Scientist: The site on this nucleoside diphosphate kinase regulator from Massilia mixes greasy patches with charged side chains. How does a nanobody cover the first without stranding the second?

Target: MTHKLPRIFVSSTDFERLMARLRALPIADADRLQGLADELDRADVRDCRAMPADVVMMGSTVTFAIGTGADLTLTLVYPDEMDGQADRISVFAPVGSALLGLPVGARIEWPRPDGLTQLITIKQVS

Starting nanobody: QVQLVESGGGLVQVGGSLRLSCVVSGSISNNYEIGWYRQAPGKRREMVADIDIGNLPYYAGSVKGRFTISRDNAKKTSYLQMNNVKPEDTGVYYCRLEGDYDYWGQGTQVTVSS

This is the structural model for those sequences.
Amino acid sequence: MTHKLPRIFVSSTDFERLMARLRALPIADADRLQGLADELDRADVRDCRAMPADVVMMGSTVTFAIGTGADLTLTLVYPDEMDGQADRISVFAPVGSALLGLPVGARIEWPRPDGLTQLITIKQVS
Amino acid sequence: QVQLVESGGGLVQVGGSLRLSCVVSGSISNNYEIGWYRQAPGKRREMVADIDIGNLPYYAGSVKGRFTISRDNAKKTSYLQMNNVKPEDTGVYYCRLEGDYDYWGQGTQVTVSS
């Protein structure tokens, strides 16, 4: 769990679908995904018509950077939509979880396996 | 299904070098984090090194400057180059893939002898 994450925006449709998948998780996966569950529990859940225009939603194509790394452009999908295509990232992957619900320009600290954090910067959403 | 197979473990003398490999198979894109963990007898499994989807490496303090993690996305393989090994590096080394779920290999034994 990170201690300085901003409140995220999530459409009601995405919220329901994400919560359903999280509730179905085996115990072995639940600890790693607790951060995402916590973010959803405190999310600003809105009807899709009330969502801010430049916020990462399920299905968004996001250009972002991790730390000082080069830009990556990936489409945020549900785990069951991962079929080996190179341009997809699962919302259940650590970086995918960090992107959800944040606007262009957001900078977020997300947990690393070593207990430190890394900075993710959202540059474009479409 | 995603499967991870480690290789390259064995006996190595103090101060020596060893290279571990982890081959990833199955239907998965290259958009995952992959790392190396180790477990010595009587101790908890600990992170050794990790490489993110943008190819940025991270290291535990105990191995920084001695170990190097890398990945070859064309071969779906991660490498752990272990240099200047010490007795405390003895343990079973596991690769871990953080994709949609956590995937672990079976482990490979590294034993550092004097």
């Amino acid at each position: 769990m990170t201690h300085k994450l901003p409140r995220i925006f999530v459409s009601s449709t995405d919220f329901e679908r994400l919560m359903a998948r999280l509730r179905a998780l085996p115990i072995a996966d639940a600890d790693r995904l607790q951060g995402l569950a916590d973010e959803l529990d405190r999310a600003d859940v809105r009807d899709c018509r009330a969502m801010p225009a430049d916020v990462v939603m399920m299905g968004s194509t996001v250009t972002f950077a991790i730390g000082t790394g080069a830009d990556l452009t990936l489409t945020l999908v549900y785990p069951d939509e991962m079929d080996g295509q190179a341009d997809r990232i699962s919302v259940f992957a650590p970086v995918g979880s960090a992107l959800l619900g944040l606007p262009v320009g957001a900078r977020i600290e997300w947990p690393r396996p070593d207990g430190l954090t890394q900075l993710i910067t959202i540059k474009q959403v479409s | 299904q995603v499967q991870l197979v480690e290789s390259g473990g064995g006996l190595v003398q103090v101060g020596g070098s060893l290279r571990l490999s982890c081959v990833v198979s199955g239907s998965i894109s290259n958009n995952y984090e992959i790392g190396w963990y180790r477990q010595a007898p009587g101790k908890r499994r600990e992170m050794v090194a990790d490489i993110d989807i943008g190819n940025l490496p991270y290291y535990a303090g105990s191995v920084k400057g001695r170990f190097t993690i890398s990945r070859d996305n064309a071969k779906k393989t991660s490498y752990l180059q272990m240099n200047n090994v010490k007795p405390e590096d003895t343990g079973v080394y596991y690769c871990r893939l953080e994709g949609d779920y956590d995937y672990w290999g079976q482990g490979t034994q590294v034993t550092v002898s004097s």

Colleague: Bear in mind that every structure and outcome here is computed, not measured. Numbering is sequential along each chain, and substitutions are always in the binder.

Scientist: Does N31E/D100M improve binding, or is it a liability?

Colleague: It's a major predicted liability, with no reliable pose. N31 in CDR1 had hydrogen-bonded to the backbone of target A86 and R88, while D100 in CDR3 lay against target P79. Either change could be responsible.

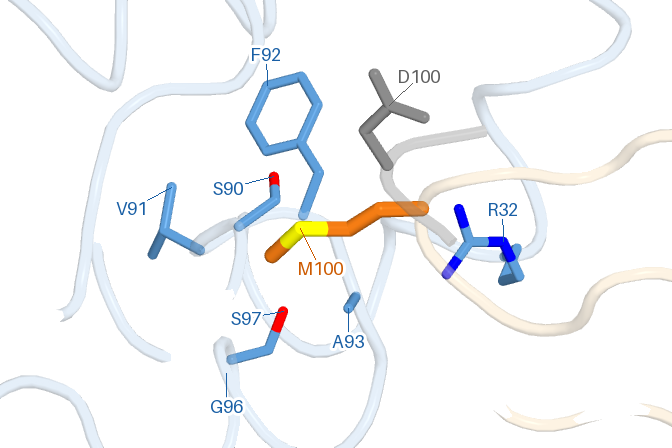
D100M overlaid on the earlier pose near target R32, S90 and F92, with the old side chain gray, the new orange and the target blue. Each close-up shows one of several predicted models, with close polar atoms joined by dashes; the text goes by what most predictions agree on, which may be fewer bonds.

Scientist: Does G54Q/Y101A reduce affinity?

Colleague: Yes, predicted affinity falls sharply, and docking becomes uncertain. Alanine removes the ring that covered target D29, P79 and F92, while glutamine may crowd CDR2 near target I66.

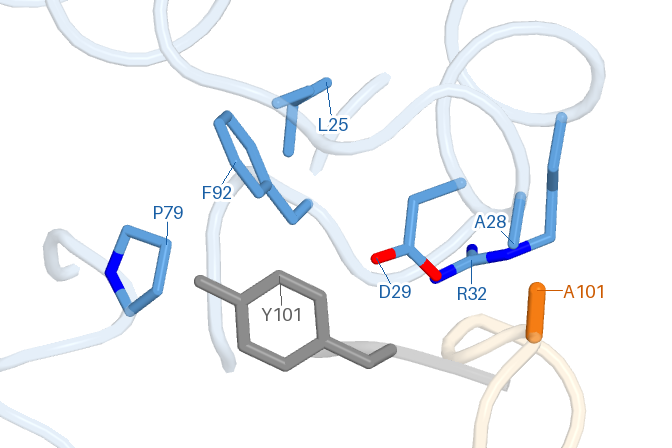
Y101A overlaid on the earlier pose near target D29, P79 and F92.

Scientist: Does G54A/D100S strengthen binding?

Colleague: Yes, in the model, and it becomes the baseline. A54's methyl meets target I66, as does binder L56. S100 keeps the backbone hydrogen bond to target R32 and adds one to target S90. Both changes plausibly help.

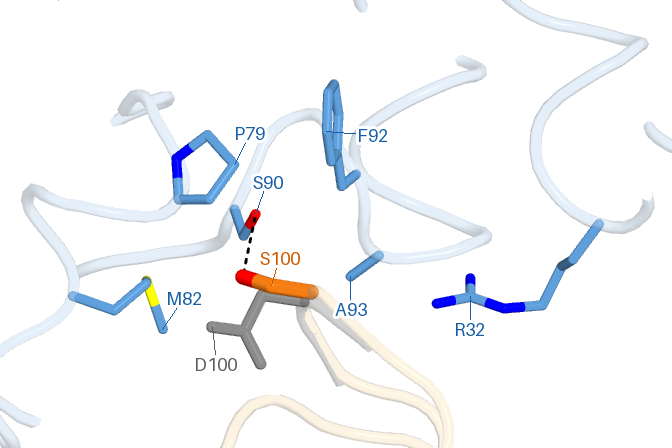
D100S near target R32, P79 and S90.

Scientist: Is S100D/D102E an improvement or a liability?

Colleague: A large predicted liability. Position 100 loses its hydrogen bonds to target R32 and S90. E102, also in CDR3, still touches R32, but without aspartate's salt bridge.

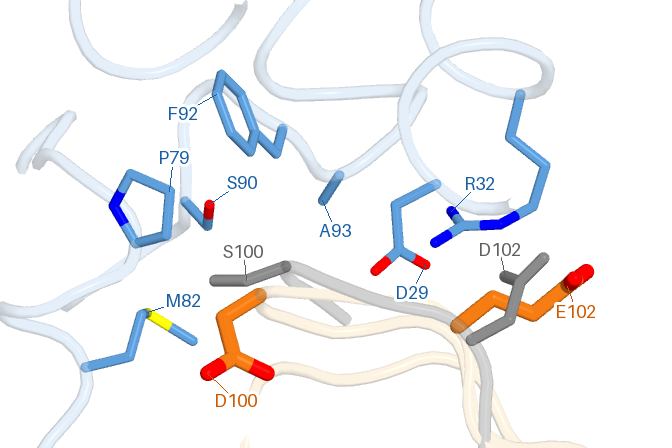
S100D/D102E near target D29, R32 and S90.

Scientist: Does S27T/D102M lower affinity?

Colleague: No, predicted affinity seems steady, so the baseline stays. Position 27 in CDR1 only grazes the target either way. Methionine gives up the salt bridge to target R32 but also removes a negative charge near target D29, which may compensate.

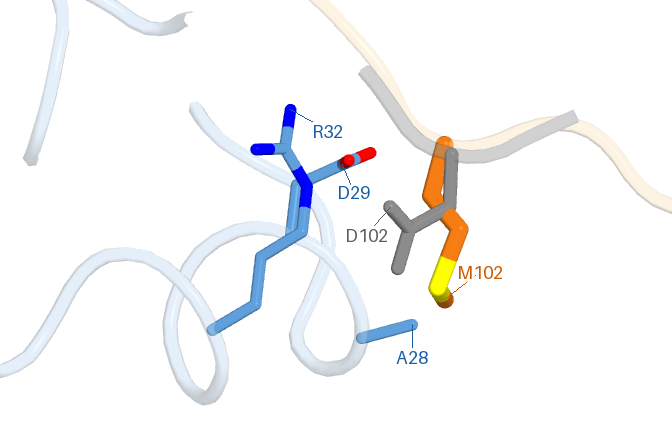
D102M near target D29 and R32.

Scientist: Does S29H/D102E tighten binding?

Colleague: Yes, it's predicted to, and both carry forward. In CDR1, H29 rests on target G84, which serine only skimmed, and binder N30 reaches target A86. E102 loses the salt bridge to target R32 but escapes the like charge of target D29.

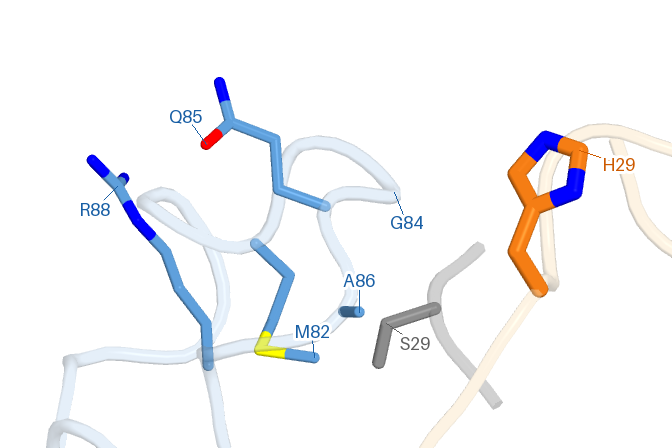
S29H near target M82, G84 and A86.

Scientist: Does S100D/E102D help or hurt?

Colleague: It hurts predicted binding. D102 regains its salt bridge to target R32, but binder E98 loses its own, and the bond to target S90 disappears. Both candidates restoring D100 fare worse, which suggests serine fits better.

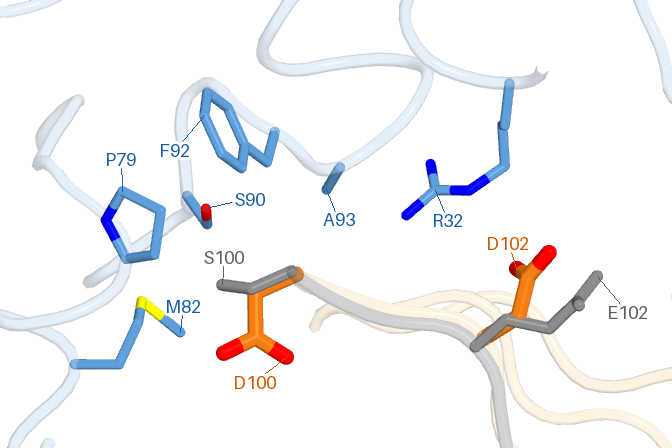
S100D/E102D near target R32, P79 and S90.

Scientist: Does Y58N/E98I reduce affinity?

Colleague: Yes, greatly, in the prediction, and the pose shifts. Y58 in CDR2 had lain against target R112 and hydrogen-bonded to target Q118; asparagine touches target P113 instead. In CDR3, isoleucine cannot replace E98's salt bridge to target R32.

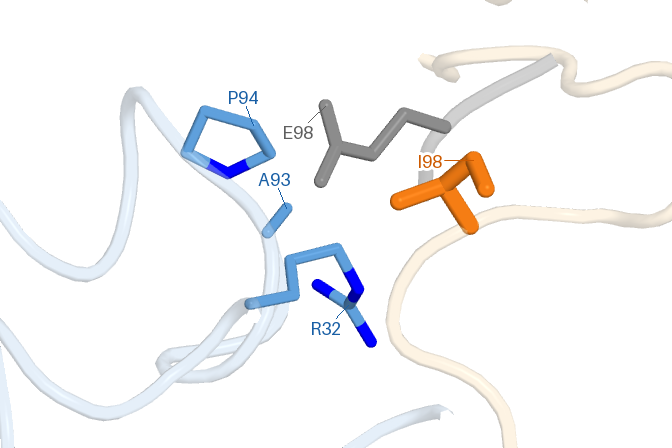
E98I near target R32, A93 and P94.

Scientist: Does S100L/Y101L strengthen binding?

Colleague: No, modelled binding gets much weaker, with no dependable pose. Leucine lacks serine's hydroxyl for target S90 and tyrosine's flat ring for target P79 and F92, so greasiness alone seems insufficient.

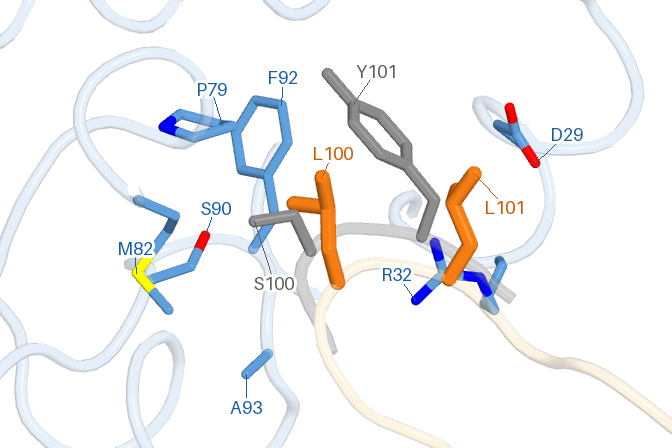
S100L/Y101L near target P79, S90 and F92.

Scientist: Is S27L/E33D a gain or a liability?

Colleague: A predicted gain, and the new baseline. L27 has no stable contact, and the shorter D33 withdraws from target P94. Binder I28 now meets target D83 and G84, and Y101 meets target L25, while other CDR1 contacts fade. The loop may settle differently, but the contacts don't clearly explain the gain.

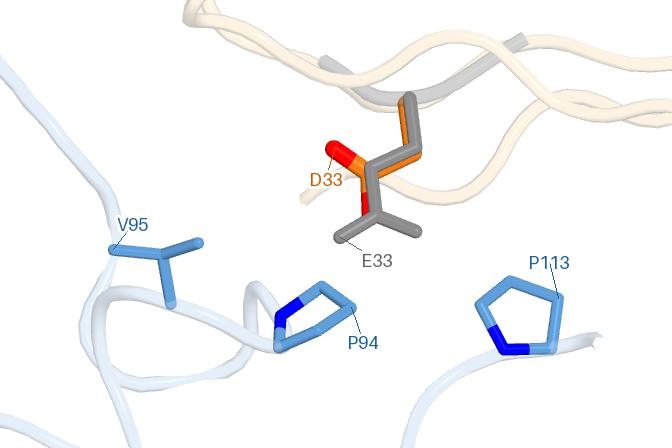
E33D near target P94, V95 and P113.

Scientist: Does N31R/Y58G cost affinity?

Colleague: Yes, heavily, the model suggests. R31 trades backbone hydrogen bonds for a salt bridge to target D87, while glycine removes the ring against target R112 and P113. The pose moves, so a new salt bridge is no guarantee.

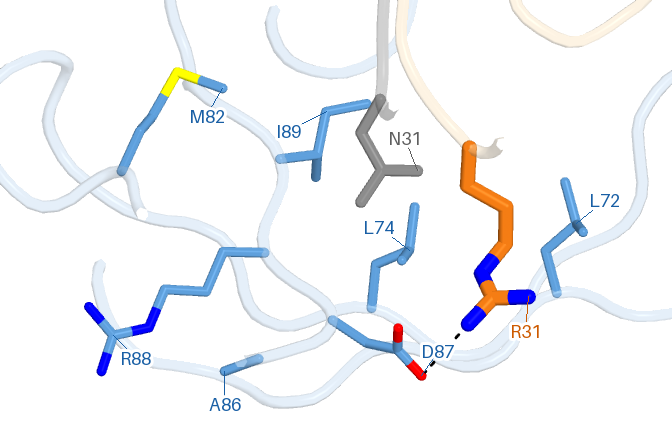
N31R near target L74, D87 and R88.

Scientist: Does I28N/N31I strengthen binding?

Colleague: No, predicted binding stays about the same, and neither is kept. I31 swaps hydrogen bonds for nonpolar contact with target L74 and I89, while N28 gains hydrogen bonds to target D83 and G84. The exchanges may offset each other.

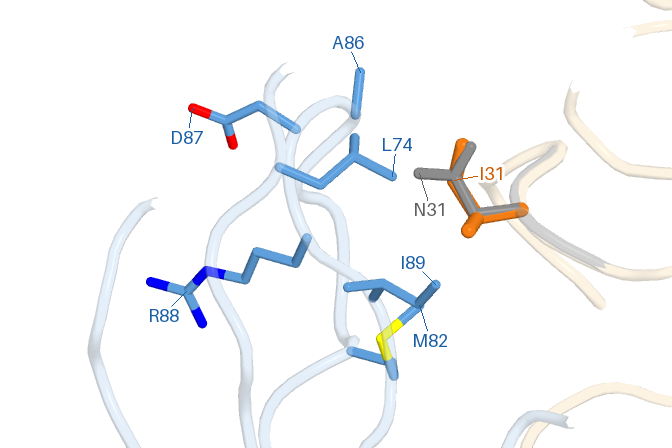
N31I near target L74, R88 and I89.

Scientist: Does Y58P/G99L improve binding or undermine it?

Colleague: It's predicted to undermine it badly, leaving no trustworthy pose. Proline removes tyrosine's ring and its bond to target Q118. Leucine may crowd CDR3 where glycine sat beside target F92 and A93.

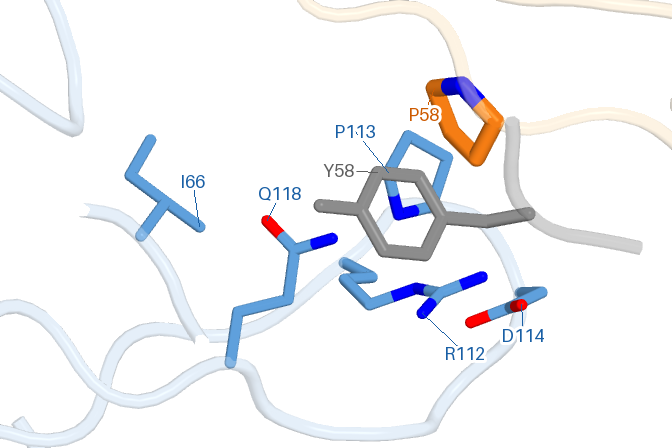
Y58P near target R112, P113 and Q118.

Scientist: Does N31S/D33Y reduce affinity?

Colleague: Yes, predicted affinity drops. S31 holds the backbone of target R88 but lets go of A86. Y33 adds contact with target P94, V95 and Q118, yet the pair still loses.

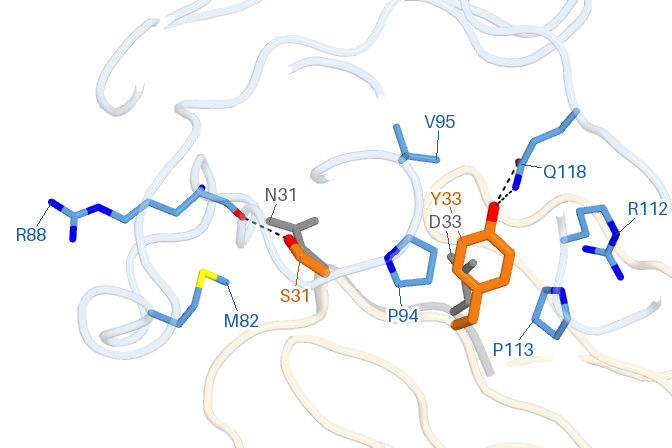
N31S/D33Y near target R88, P94 and Q118.

Scientist: Does N31L/S100T make binding stronger?

Colleague: No, it's expected to weaken. L31 replaces backbone hydrogen bonds with packing against target L74, R88 and I89. T100 keeps serine's bonds, but its extra methyl may explain why binder Y101 leaves target P79.

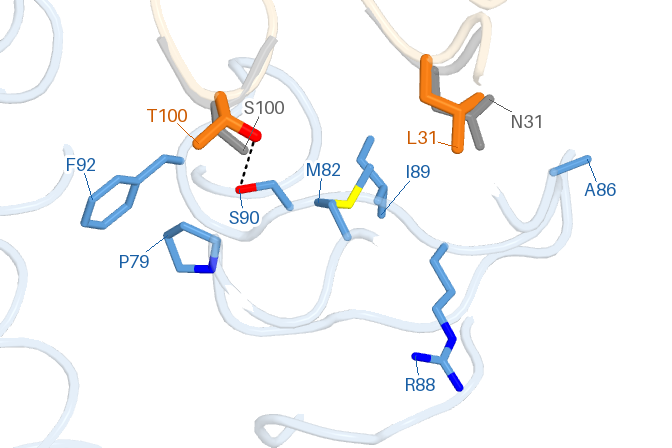
N31L/S100T near target P79, I89 and S90.

Scientist: Is D33Y/G99Y an asset or a liability?

Colleague: A predicted liability. Both tyrosines add contacts, Y33 with target P94 and P113, and Y99 with target M82 and A93. But binder I28, L56 and Y101 each lose contact elsewhere, so the bulk may disturb the existing fit.

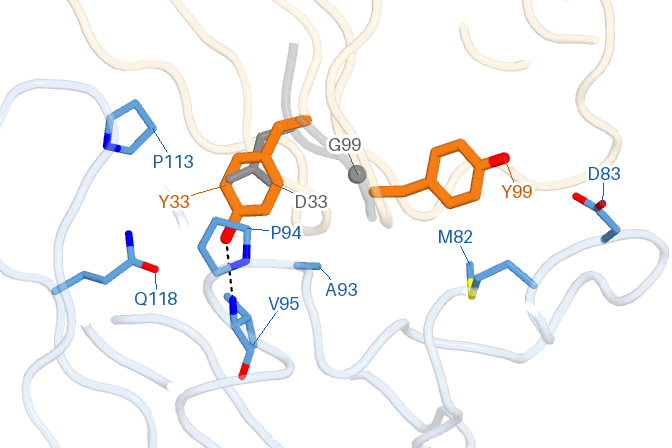
D33Y/G99Y near target M82, A93 and P94.

Scientist: Does N31K/Y101R lower affinity?

Colleague: Yes, computed affinity plunges. K31 keeps a backbone bond to target R88 but loses A86. R101 abandons target L25 and P79 and puts positive charge near target R32, probably a poor exchange.

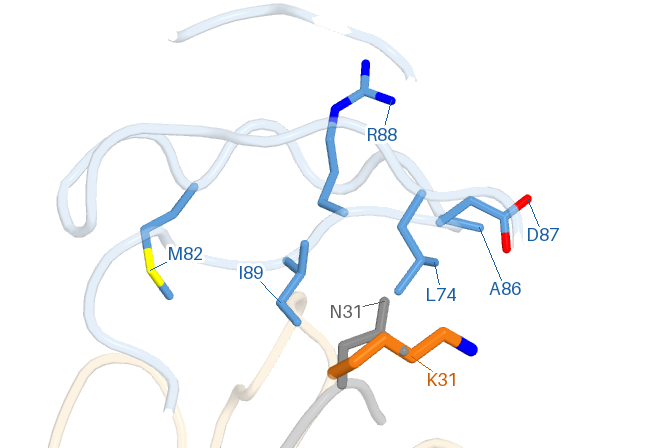
N31K near target L74, A86 and R88.

Scientist: Does R96L/S100Q strengthen binding?

Colleague: No, predicted binding weakens. R96 in CDR3 only brushed target R32, and leucine makes no lasting contact. Q100 reaches target M82 but loses the bond to S90, and binder E98's salt bridge goes too.

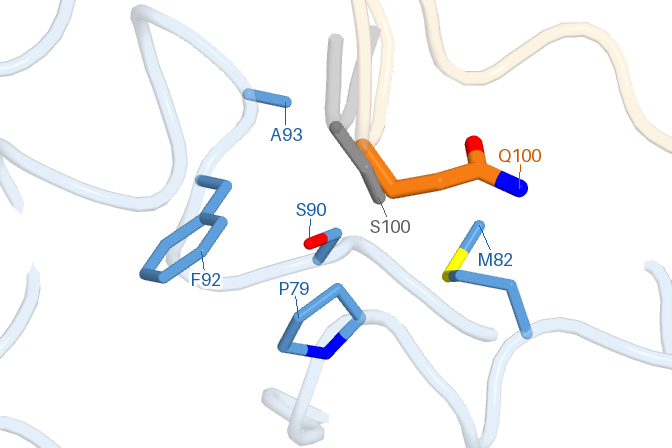
S100Q near target P79, M82 and S90.

Scientist: Does E98L/Y101D help binding or harm it?

Colleague: The model predicts severe harm and finds no convincing pose. Leucine removes the charge paired with target R32, while aspartate puts charge where a ring covered target L25 and P79.

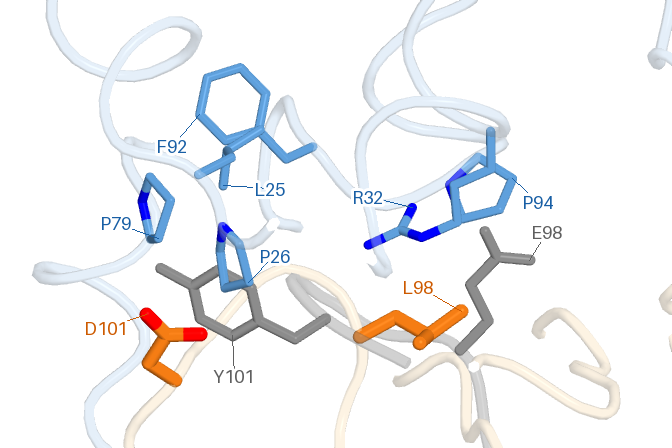
E98L/Y101D near target L25, R32 and P79.

Scientist: Which design comes out best?

Colleague: The baseline carrying S27L/S29H/E33D/G54A/D100S/D102E. It's predicted to bind far better than the start, with a confidently modelled interface.

Its sequence: QVQLVESGGGLVQVGGSLRLSCVVSGLIHNNYDIGWYRQAPGKRREMVADIDIANLPYYAGSVKGRFTISRDNAKKTSYLQMNNVKPEDTGVYYCRLEGSYEYWGQGTQVTVSS

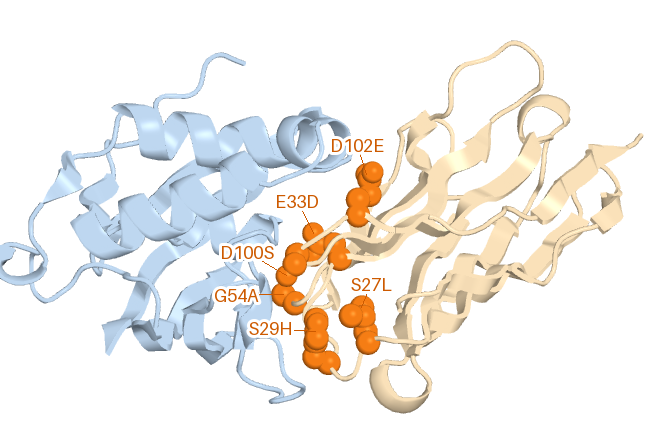
The final complex, with the target pale blue, the binder pale orange and side chains that differ from the start as orange spheres.

Scientist: So what does this target want from a binder?

Colleague: Substitutions came in pairs, so individual roles are inferred. In CDR3, the predictions favor acidic E98 against target R32, glycine at 99, a small hydroxyl at 100 for target S90, and aromatic Y101 over target L25 and P79. A salt bridge from 102 seems dispensable.

In CDR2, they favor Y58 against target R112, P113 and Q118, with nonpolar I53, A54 and L56 covering the patch around target I66 and L72. In CDR1, I28 and H29 meet the target's loop from M82 to G84, and N31 bonds to target backbone, though isoleucine there is tolerated alongside N28.

They disfavor replacing Y58, E98 or Y101, adding bulk at 33, 99 or 100, and putting charge at 31. Extra contacts seem of little use when they displace existing ones.